User: The target is an ATP-dependent DNA ligase family protein from Streptomyces, possibly just one domain: MSHETPRSLEKDGFRAQLARYADGRVQLRSRKGTDMTPSFPGIRDAALGHLPDDTTFLDGELVVWEAGRLAFERLQQRLARRGASATAGAQTWPAHLVTGVRAGS

The starting binder is a nanobody, numbered sequentially along its chain: QVQLVESGGGLVQPGGRLRLSCAASGFPVYLNFIQWYRQSPGTERELVAAILGLGGNTDYGDSVKGRFTISRDNAKTTVYLEMNSLKPEDTATYYCSAYIRSRNYWGRGTQVTVSS

This is the structural model for those sequences.
Amino acid sequence: MSHETPRSLEKDGFRAQLARYADGRVQLRSRKGTDMTPSFPGIRDAALGHLPDDTTFLDGELVVWEAGRLAFERLQQRLARRGASATAGAQTWPAHLVTGVRAGS
Amino acid sequence: QVQLVESGGGLVQPGGRLRLSCAASGFPVYLNFIQWYRQSPGTERELVAAILGLGGNTDYGDSVKGRFTISRDNAKTTVYLEMNSLKPEDTATYYCSAYIRSRNYWGRGTQVTVSS
């Protein structure tokens, strides 16, 4: 039997790309193309409030900060949430996109 | 390359104030987590304050809430720690840190000494 005792996940977050378009659309996608935007209304709001209208793409890492550390388990829980549940999750465990460089289009 | 240079440390009396600066280069400050940590000899580094990403949300260690304020000036690519009502227990080396692409980067630190 193959059992893999889960290693303690050493991940801090998910790789993600944020697209902001001039018409006000914001899209957050995983590396594999999954649309994560519905789960992260706080990211959408921060992008609309703080990025230039013509910013095309940011490549980064999606993380949750809790009590002085990155909490990957909370981030995983956020992905399952949509609608009012996503909004409640955003208030309890705010998520952030952390970037080092601008991604190409 | 990522660089973080702390300054503004010094000797101050209890109840005094200091302002630390972290001059950052090599990354977009407003898009990353910037943190202040501190460490006294024989102890582990402890989080003092953090300013988080695009929204600029802040977080503080329990021992400094209400006394310390983190802020940033994106035009100068600098993060500040305003320290008020300083206590002897605040004596430590203060480090600026940035979380970028799953890695933490550290400055060299600046010494703060609170003593009568």
């Amino acid at each position: 039997m193959s059992h893999e005792t889960p290693r303690s996940l050493e991940k801090d977050g998910f790789r993600a790309q944020l697209a902001r378009y001039a018409d006000g659309r914001v899209q957050l996608r995983s590396r594999k193309g999954t649309d994560m935007t519905p789960s992260f209304p706080g990211i959408r709001d921060a992008a609309l409030g703080h990025l230039p209208d013509d910013t095309t793409f940011l490549d980064g890492e999606l993380v949750v900060w809790e009590a002085g550390r990155l909490a990957f388990e909370r981030l995983q829980q956020r992905l399952a949430r949509r609608g009012a549940s996503a909004t409640a999750g955003a208030q309890t465990w705010p998520a952030h996109l952390v970037t080092g460089v601008r991604a190409g289009s | 390359q990522v660089q973080l240079v702390e300054s503004g440390g010094g000797l101050v009396q209890p109840g005094g104030r200091l302002r630390l600066s972290c001059a950052a280069s090599g990354f977009p400050v407003y898009l990353n987590f910037i943190q202040w940590y501190r460490q006294s000899p024989g102890t582990e580094r402890e989080l003092v304050a953090a300013i988080l990403g695009l929204g600029g949300n802040t977080d503080y260690g329990d021992s400094v809430k209400g006394r310390f304020t983190i802020s940033r000036d994106n035009a100068k690519t600098t993060v500040y720690l305003e320290m008020n009502s300083l206590k002897p227990e605040d004596t430590a080396t203060y480090y600026c840190s940035a979380y970028i692409r799953s890695r933490n980067y550290w400055g060299r630190g600046t010494q703060v000494t609170v003593s009568s």

Where does it sit?

Model: The modelled site includes the target's helical A46, A47 and H50, strand residues V63, H96 and V98, and loop residues W65, L70, T99 and G100. Every structure and binding verdict here comes from computation rather than experiment. Each step mutates the template, meaning the best binder so far.

User: In CDR1, Y30 grazes target L51, while in CDR2, L52 rests on target W65 and H96, and D59 packs against and hydrogen-bonds to that tryptophan. Does Y30L+L52S+D59W make a weaker binder?

Model: Yes, it is predicted to be weaker, so the template stays. The model cannot place it reliably. Serine offers less hydrophobic surface and tryptophan may crowd W65, but no single mutation can be blamed.

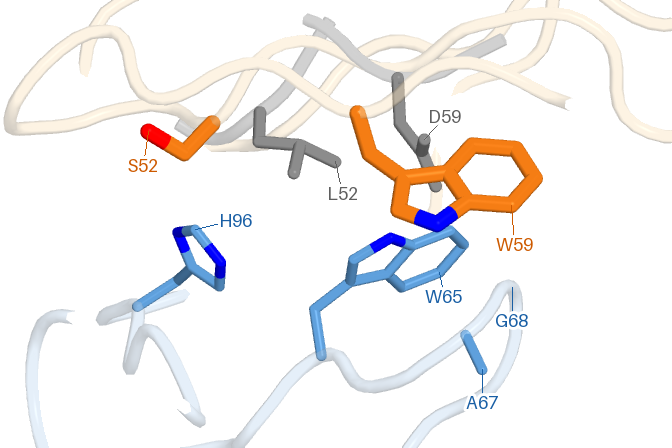
D59W and L52S near target W65, A67, G68 and H96, with old side chains gray, new ones orange and target residues blue. Throughout, dashed lines are the polar contacts of just the one model drawn; some don't hold up in repeat predictions, and the text doesn't count them.

User: P28 touches target G100, and A50 touches target W65. L31 packs on target L58 and T99, with a backbone hydrogen bond to T99. Would P28L+L31M+A50S hold more firmly?

Model: No, less firmly in the prediction, and it is dropped. No dependable arrangement emerges. Losing proline's rigidity, reshaping leucine's fit or putting a hydroxyl against an aromatic ring could each contribute.

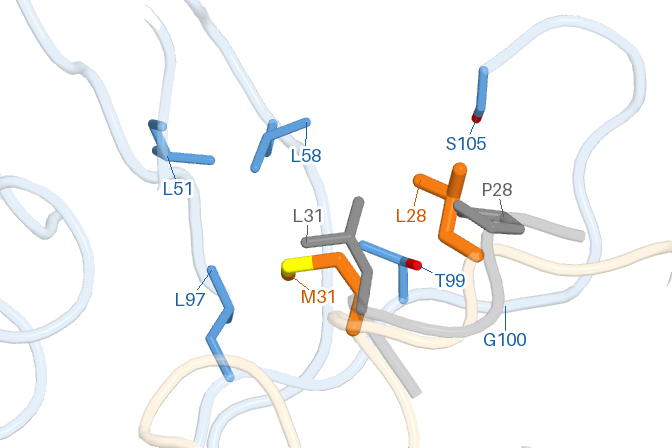
L31M and P28L near target L58, T99 and G100.

User: I100 in CDR3 only brushes target G100. Would I100V disrupt binding?

Model: No, it greatly enhances predicted binding and enters the template. Valine packs against target T99, so the shorter side chain may fit better there. Yet L31 loses its backbone bond, N32 leaves target V98 and L52 leaves target H96, so contacts alone hardly explain the size of the gain.

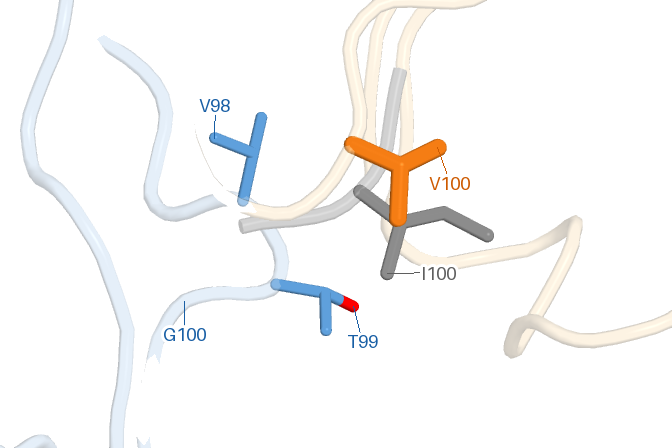
I100V beside target V98, T99 and G100.

User: G55 in CDR2 skims target A46 and H50. In CDR3, Y99 hydrogen-bonds to target D12 and E61 and packs on D12, L70 and V98, while S102 hydrogen-bonds to target R7 and E61. Assume G55A+Y99F+S102D is introduced. Does binding drop?

Model: Yes, it is predicted to drop sharply, and the template stands. The complex is too uncertain to read. Removing tyrosine's hydroxyl and adding negative charge near E61 are both plausible causes.

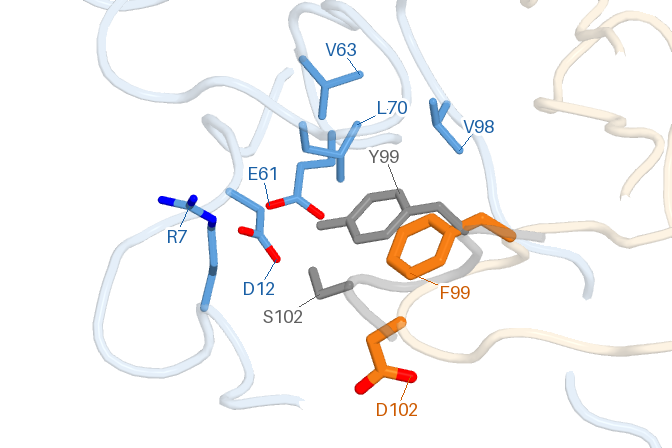
Y99F and S102D near target R7, D12, E61 and L70.

User: F33 in CDR1 lies against target V63, W65, L70, H96 and V98. With Y99 and S102 bonded as before, is F33L+Y99F+S102D weaker?

Model: Yes, much weaker by prediction, and it is discarded. Again there is no trustworthy placement. The CDR3 pair shared with the previous step looks suspect, leaving F33L's own effect unknown.

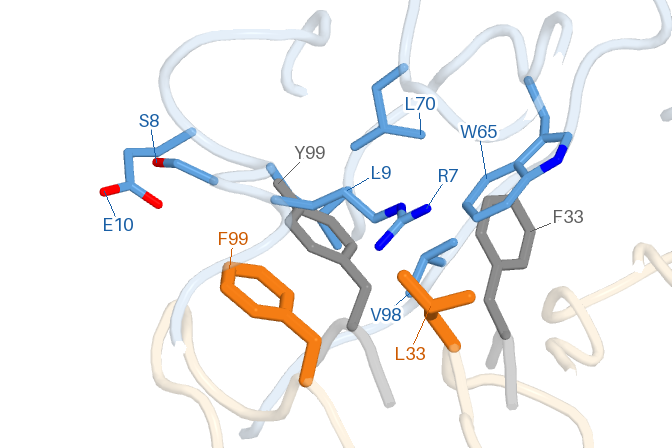
Y99F and F33L near target R7, W65, L70 and V98.

User: Y30 has no lasting target contact in this template. Would Y30H tighten the hold?

Model: No, the modelled hold loosens, so tyrosine stays. Histidine also makes no stable contact, while L31 regains its backbone bond and N32 returns to target V98. These contacts do not explain the loss.

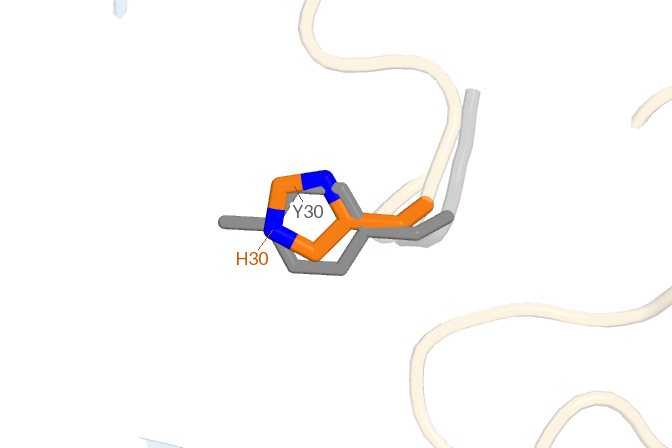
Y30H, with no target residue close enough to draw.

User: Would Y30H+Y99F+S102D, changing that free tyrosine and both CDR3 partners of target E61, disrupt binding?

Model: Yes, predicted binding is badly disrupted, and nothing carries forward. The binder finds no convincing position. Three different companions give the same result, which points toward the CDR3 pair.

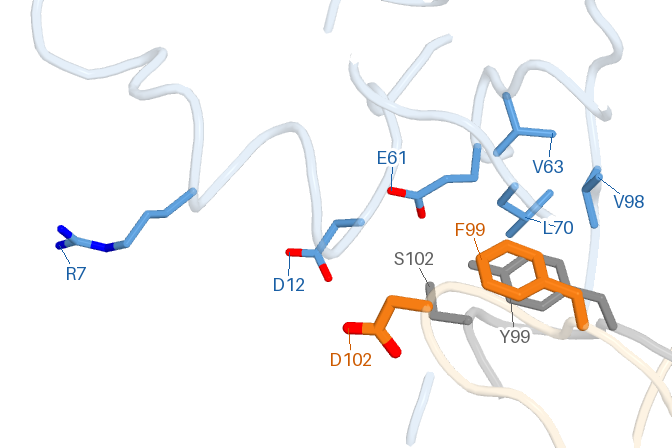
Y99F and S102D near target R7, D12, E61 and V98.

User: Assume G55A+Y99F, altering the light touch on target A46 and H50 and the tyrosine bonded to target D12 and E61. Does binding fall?

Model: Yes, it is predicted to fall steeply, leaving the template unchanged. Alanine still only skims the helix. Phenylalanine keeps target L70 and V98 but loses both acidic partners, suggesting that the hydroxyl matters.

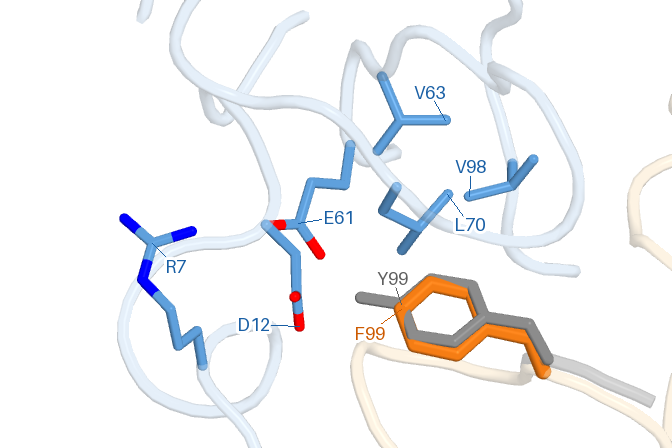
Y99F near target D12, E61, L70 and V98.

User: Does Y99F alone, at that same position between the target's acidic and hydrophobic residues, make a weaker binder?

Model: Yes, far weaker in the model, so Y99 stays. No reliable complex forms. Only the hydroxyl is removed, so its hydrogen bonds probably help anchor CDR3 in this template. This mutation could account for the large losses wherever it has appeared.

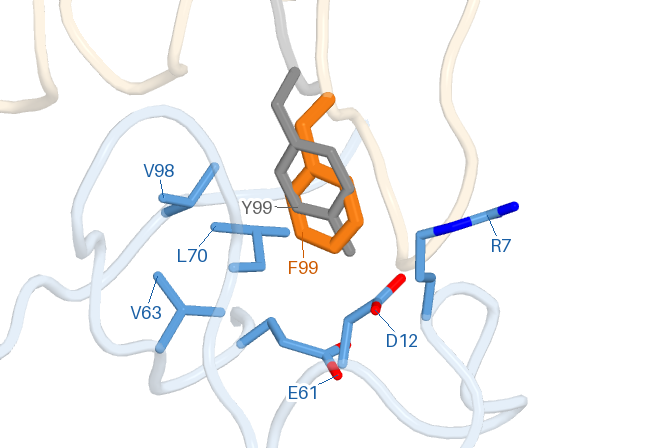
Y99F near target R7, D12, E61 and V63.

User: F33 still covers the target's patch around W65 and L70, and G55 skims its helix. Would F33L+G55A grip more firmly?

Model: Yes, the predicted grip is firmer, and both join the template. The binder shifts, with L33 on target W65 and L70 and A55 against target H50. Framework L47 reaches target G68, L52 regains target H96, and L31's backbone bond to target T99 returns as N32's goes. A smaller side chain at 33 may allow better seating, though neither mutation is isolated.

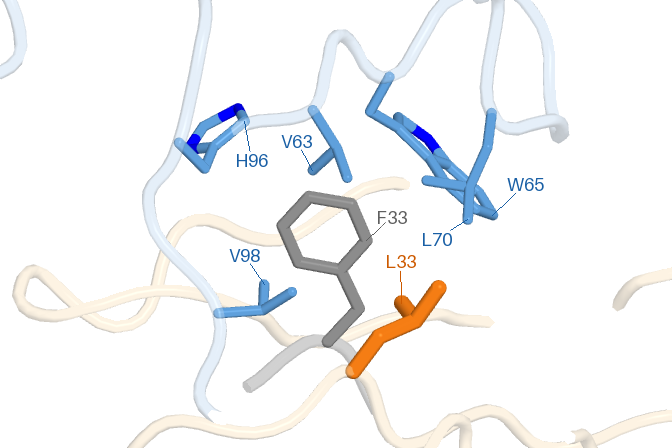
F33L near target V63, W65, L70, H96 and V98.

User: I34 in CDR1 has no persistent target contact, Y99 still bonds to target D12 and E61, and S102 to E61. Would I34M+Y99F+S102D disrupt binding?

Model: Yes, severely, according to the prediction, so it is set aside. Its placement is unresolved, consistent with the shifted binder still depending on tyrosine's hydroxyl.

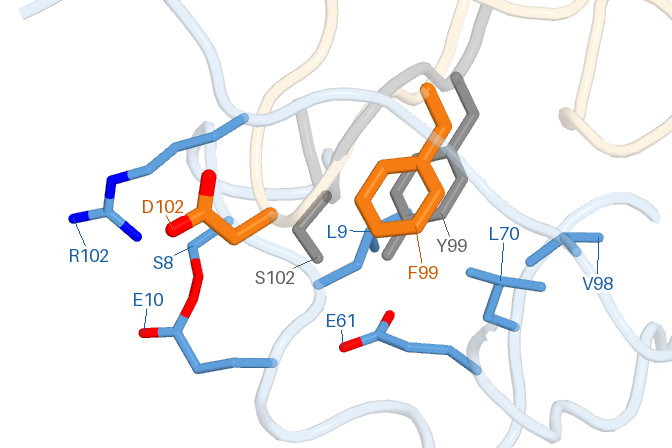
Y99F and S102D near target E61, L70, V98 and R102.

User: L33 contacts target W65 and L70, Y99 retains its acidic partners, and R101 in CDR3 lies on target G100 and V101. Assume L33I+Y99H+R101I. Does binding drop?

Model: Yes, a drop is predicted, and the template holds. I33 touches target W65 and V98. I101 packs on target R15, G60, E61, T99 and G100 and bonds to T99's backbone, while L31 loses its bond there. H99 keeps only target L70, so the lost hydrogen bonds may outweigh the new packing.

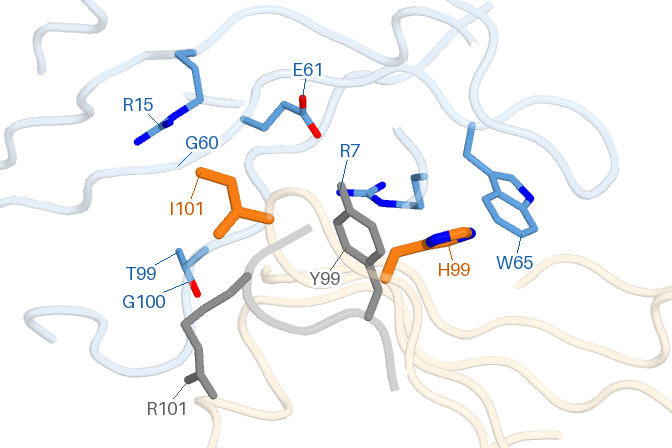
R101I and Y99H near target R15, G60, E61, T99 and G100.

User: S102 hydrogen-bonds to target E61. Is S102D by itself a weaker binder?

Model: Yes, it is computed to be weaker and is not kept. Aspartate sits close to E61, so in this arrangement a hydrogen bond probably gives way to charge repulsion.

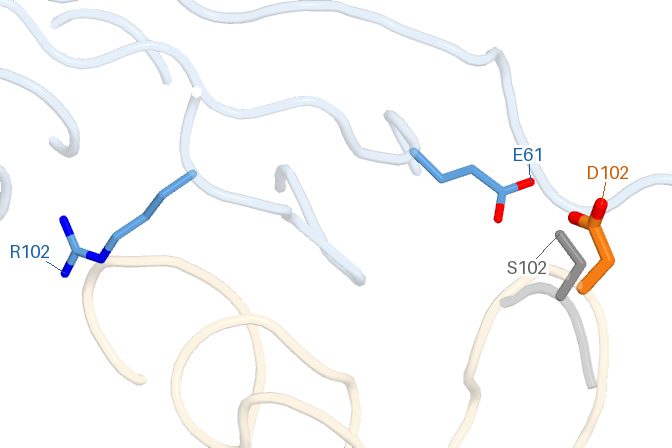
S102D near target E61 and R102.

User: Neither Y30 nor N104 in CDR3 makes steady target contact, while S102 has its E61 bond. Would Y30H+S102D+N104Q hold more firmly?

Model: Yes, more firmly by prediction, and all three enter the template. D102 now forms a salt bridge with target R7, bonds to target G100's backbone and packs on target R102. Q104 pairs backbones with target T5, Y105 bonds to target E4, and N57 to target H96. H30 remains free, and Y99 gives up target D12 while gaining V101.

Aspartate seems to suit this spot once it has a positive partner. Y30H and S102D each hurt alone on earlier templates, making N104Q a possible enabler, but it is never tested alone.

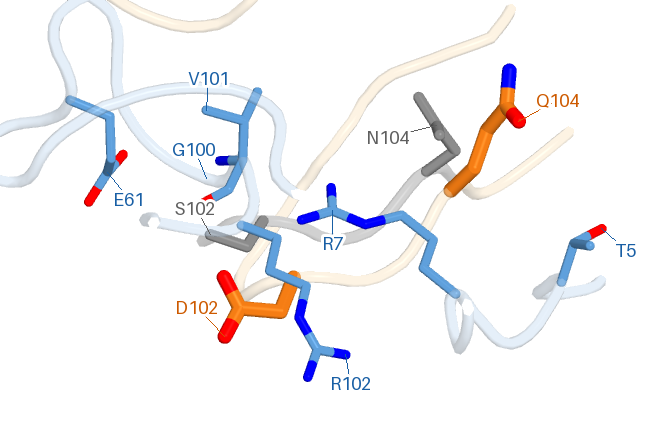
S102D and N104Q near target T5, R7, E61, G100 and R102.

User: D59 packs against and hydrogen-bonds to target W65, and Y99 now rests on target R7 and V101. Would D59W+Y99Q disrupt binding?

Model: Yes, modelled binding suffers greatly, so both are rejected. W59 packs on target W65, A67 and G68 without the hydrogen bond. Q99 touches only target L9, and Y105 and W106 lose contacts with target E4 and H3. The missing bond and the missing tyrosine ring could both matter.

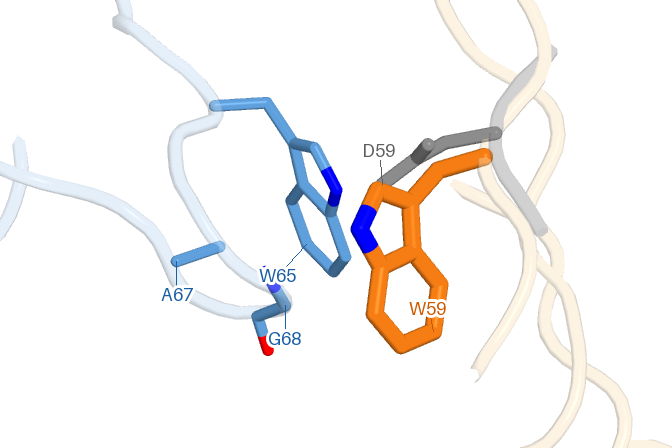
D59W beside target W65, A67 and G68.

User: Assume D59E, at that same contact with target W65. Does binding decline?

Model: Yes, it is predicted to decline, so aspartate stays. Glutamate keeps the hydrogen bond but not the packing, and the binder shifts. Despite some new contacts, L47 leaves target G68, A55 leaves target H50, and R103 loses a salt bridge with target E4. The extra length probably upsets the spacing.

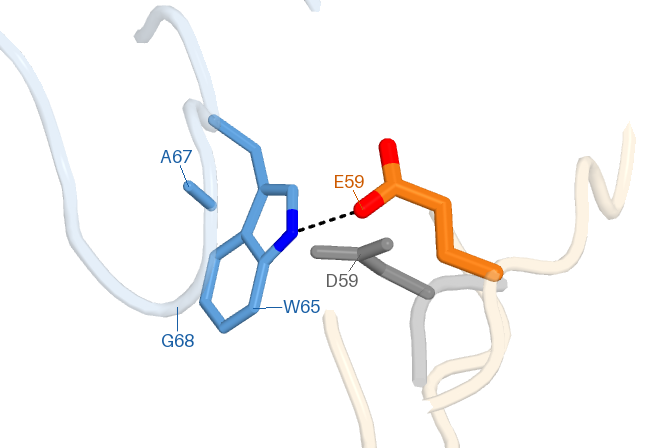
D59E beside target W65, A67 and G68.

User: I34 still makes no steady contact with the target. Does I34M make a weaker binder?

Model: Not weaker, just about equivalent in the prediction, so the template is retained. Methionine also stays off the target, which may explain the tolerance, although some contacts with target M1, S2 and E4 disappear.

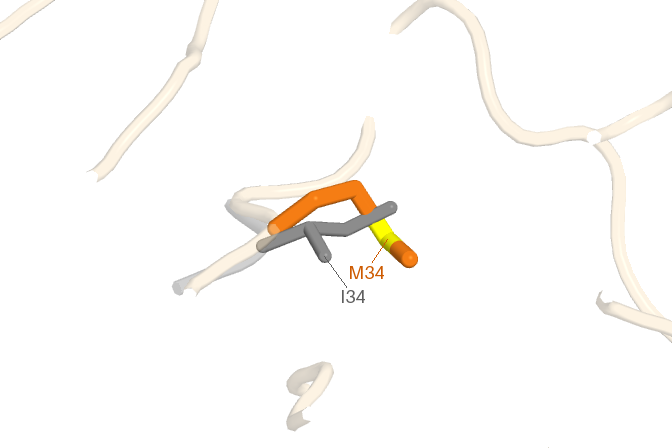
I34M, with no target residue near enough to show.

User: Which design is best overall?

Model: Y30H+F33L+G55A+I100V+S102D+N104Q has a confidently modelled interface and far better predicted binding than the start: QVQLVESGGGLVQPGGRLRLSCAASGFPVHLNLIQWYRQSPGTERELVAAILGLAGNTDYGDSVKGRFTISRDNAKTTVYLEMNSLKPEDTATYYCSAYVRDRQYWGRGTQVTVSS

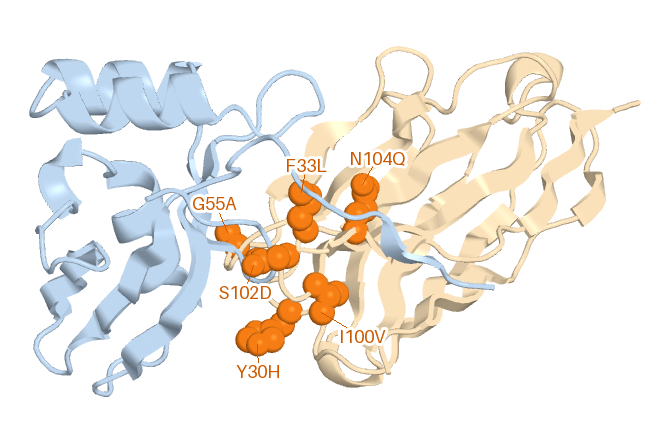
The final complex, with the target pale blue, the binder pale orange and side chains that differ from the start as orange spheres.

User: What does this target want from a binder?

Model: The predictions favor hydrophobic cover around target W65, supplied by L33, L47, A50 and L52, with a short hydrogen-bonding aspartate at 59. L31 anchors on target L58 and T99, while L54 and A55 meet target H50.

In CDR3 they favor valine over isoleucine at 100, and tyrosine at 99, where every replacement tried comes with a loss. Aspartate at 102 suits when it can pair with target R7. R103 and Y105 engage target E4, while Q104 and framework W106 make backbone bonds along the target's N-terminal strand.

The predictions argue against removing tyrosine's hydroxyl at 99, lengthening residue 59, or leaving an acid beside target E61 without a positive partner.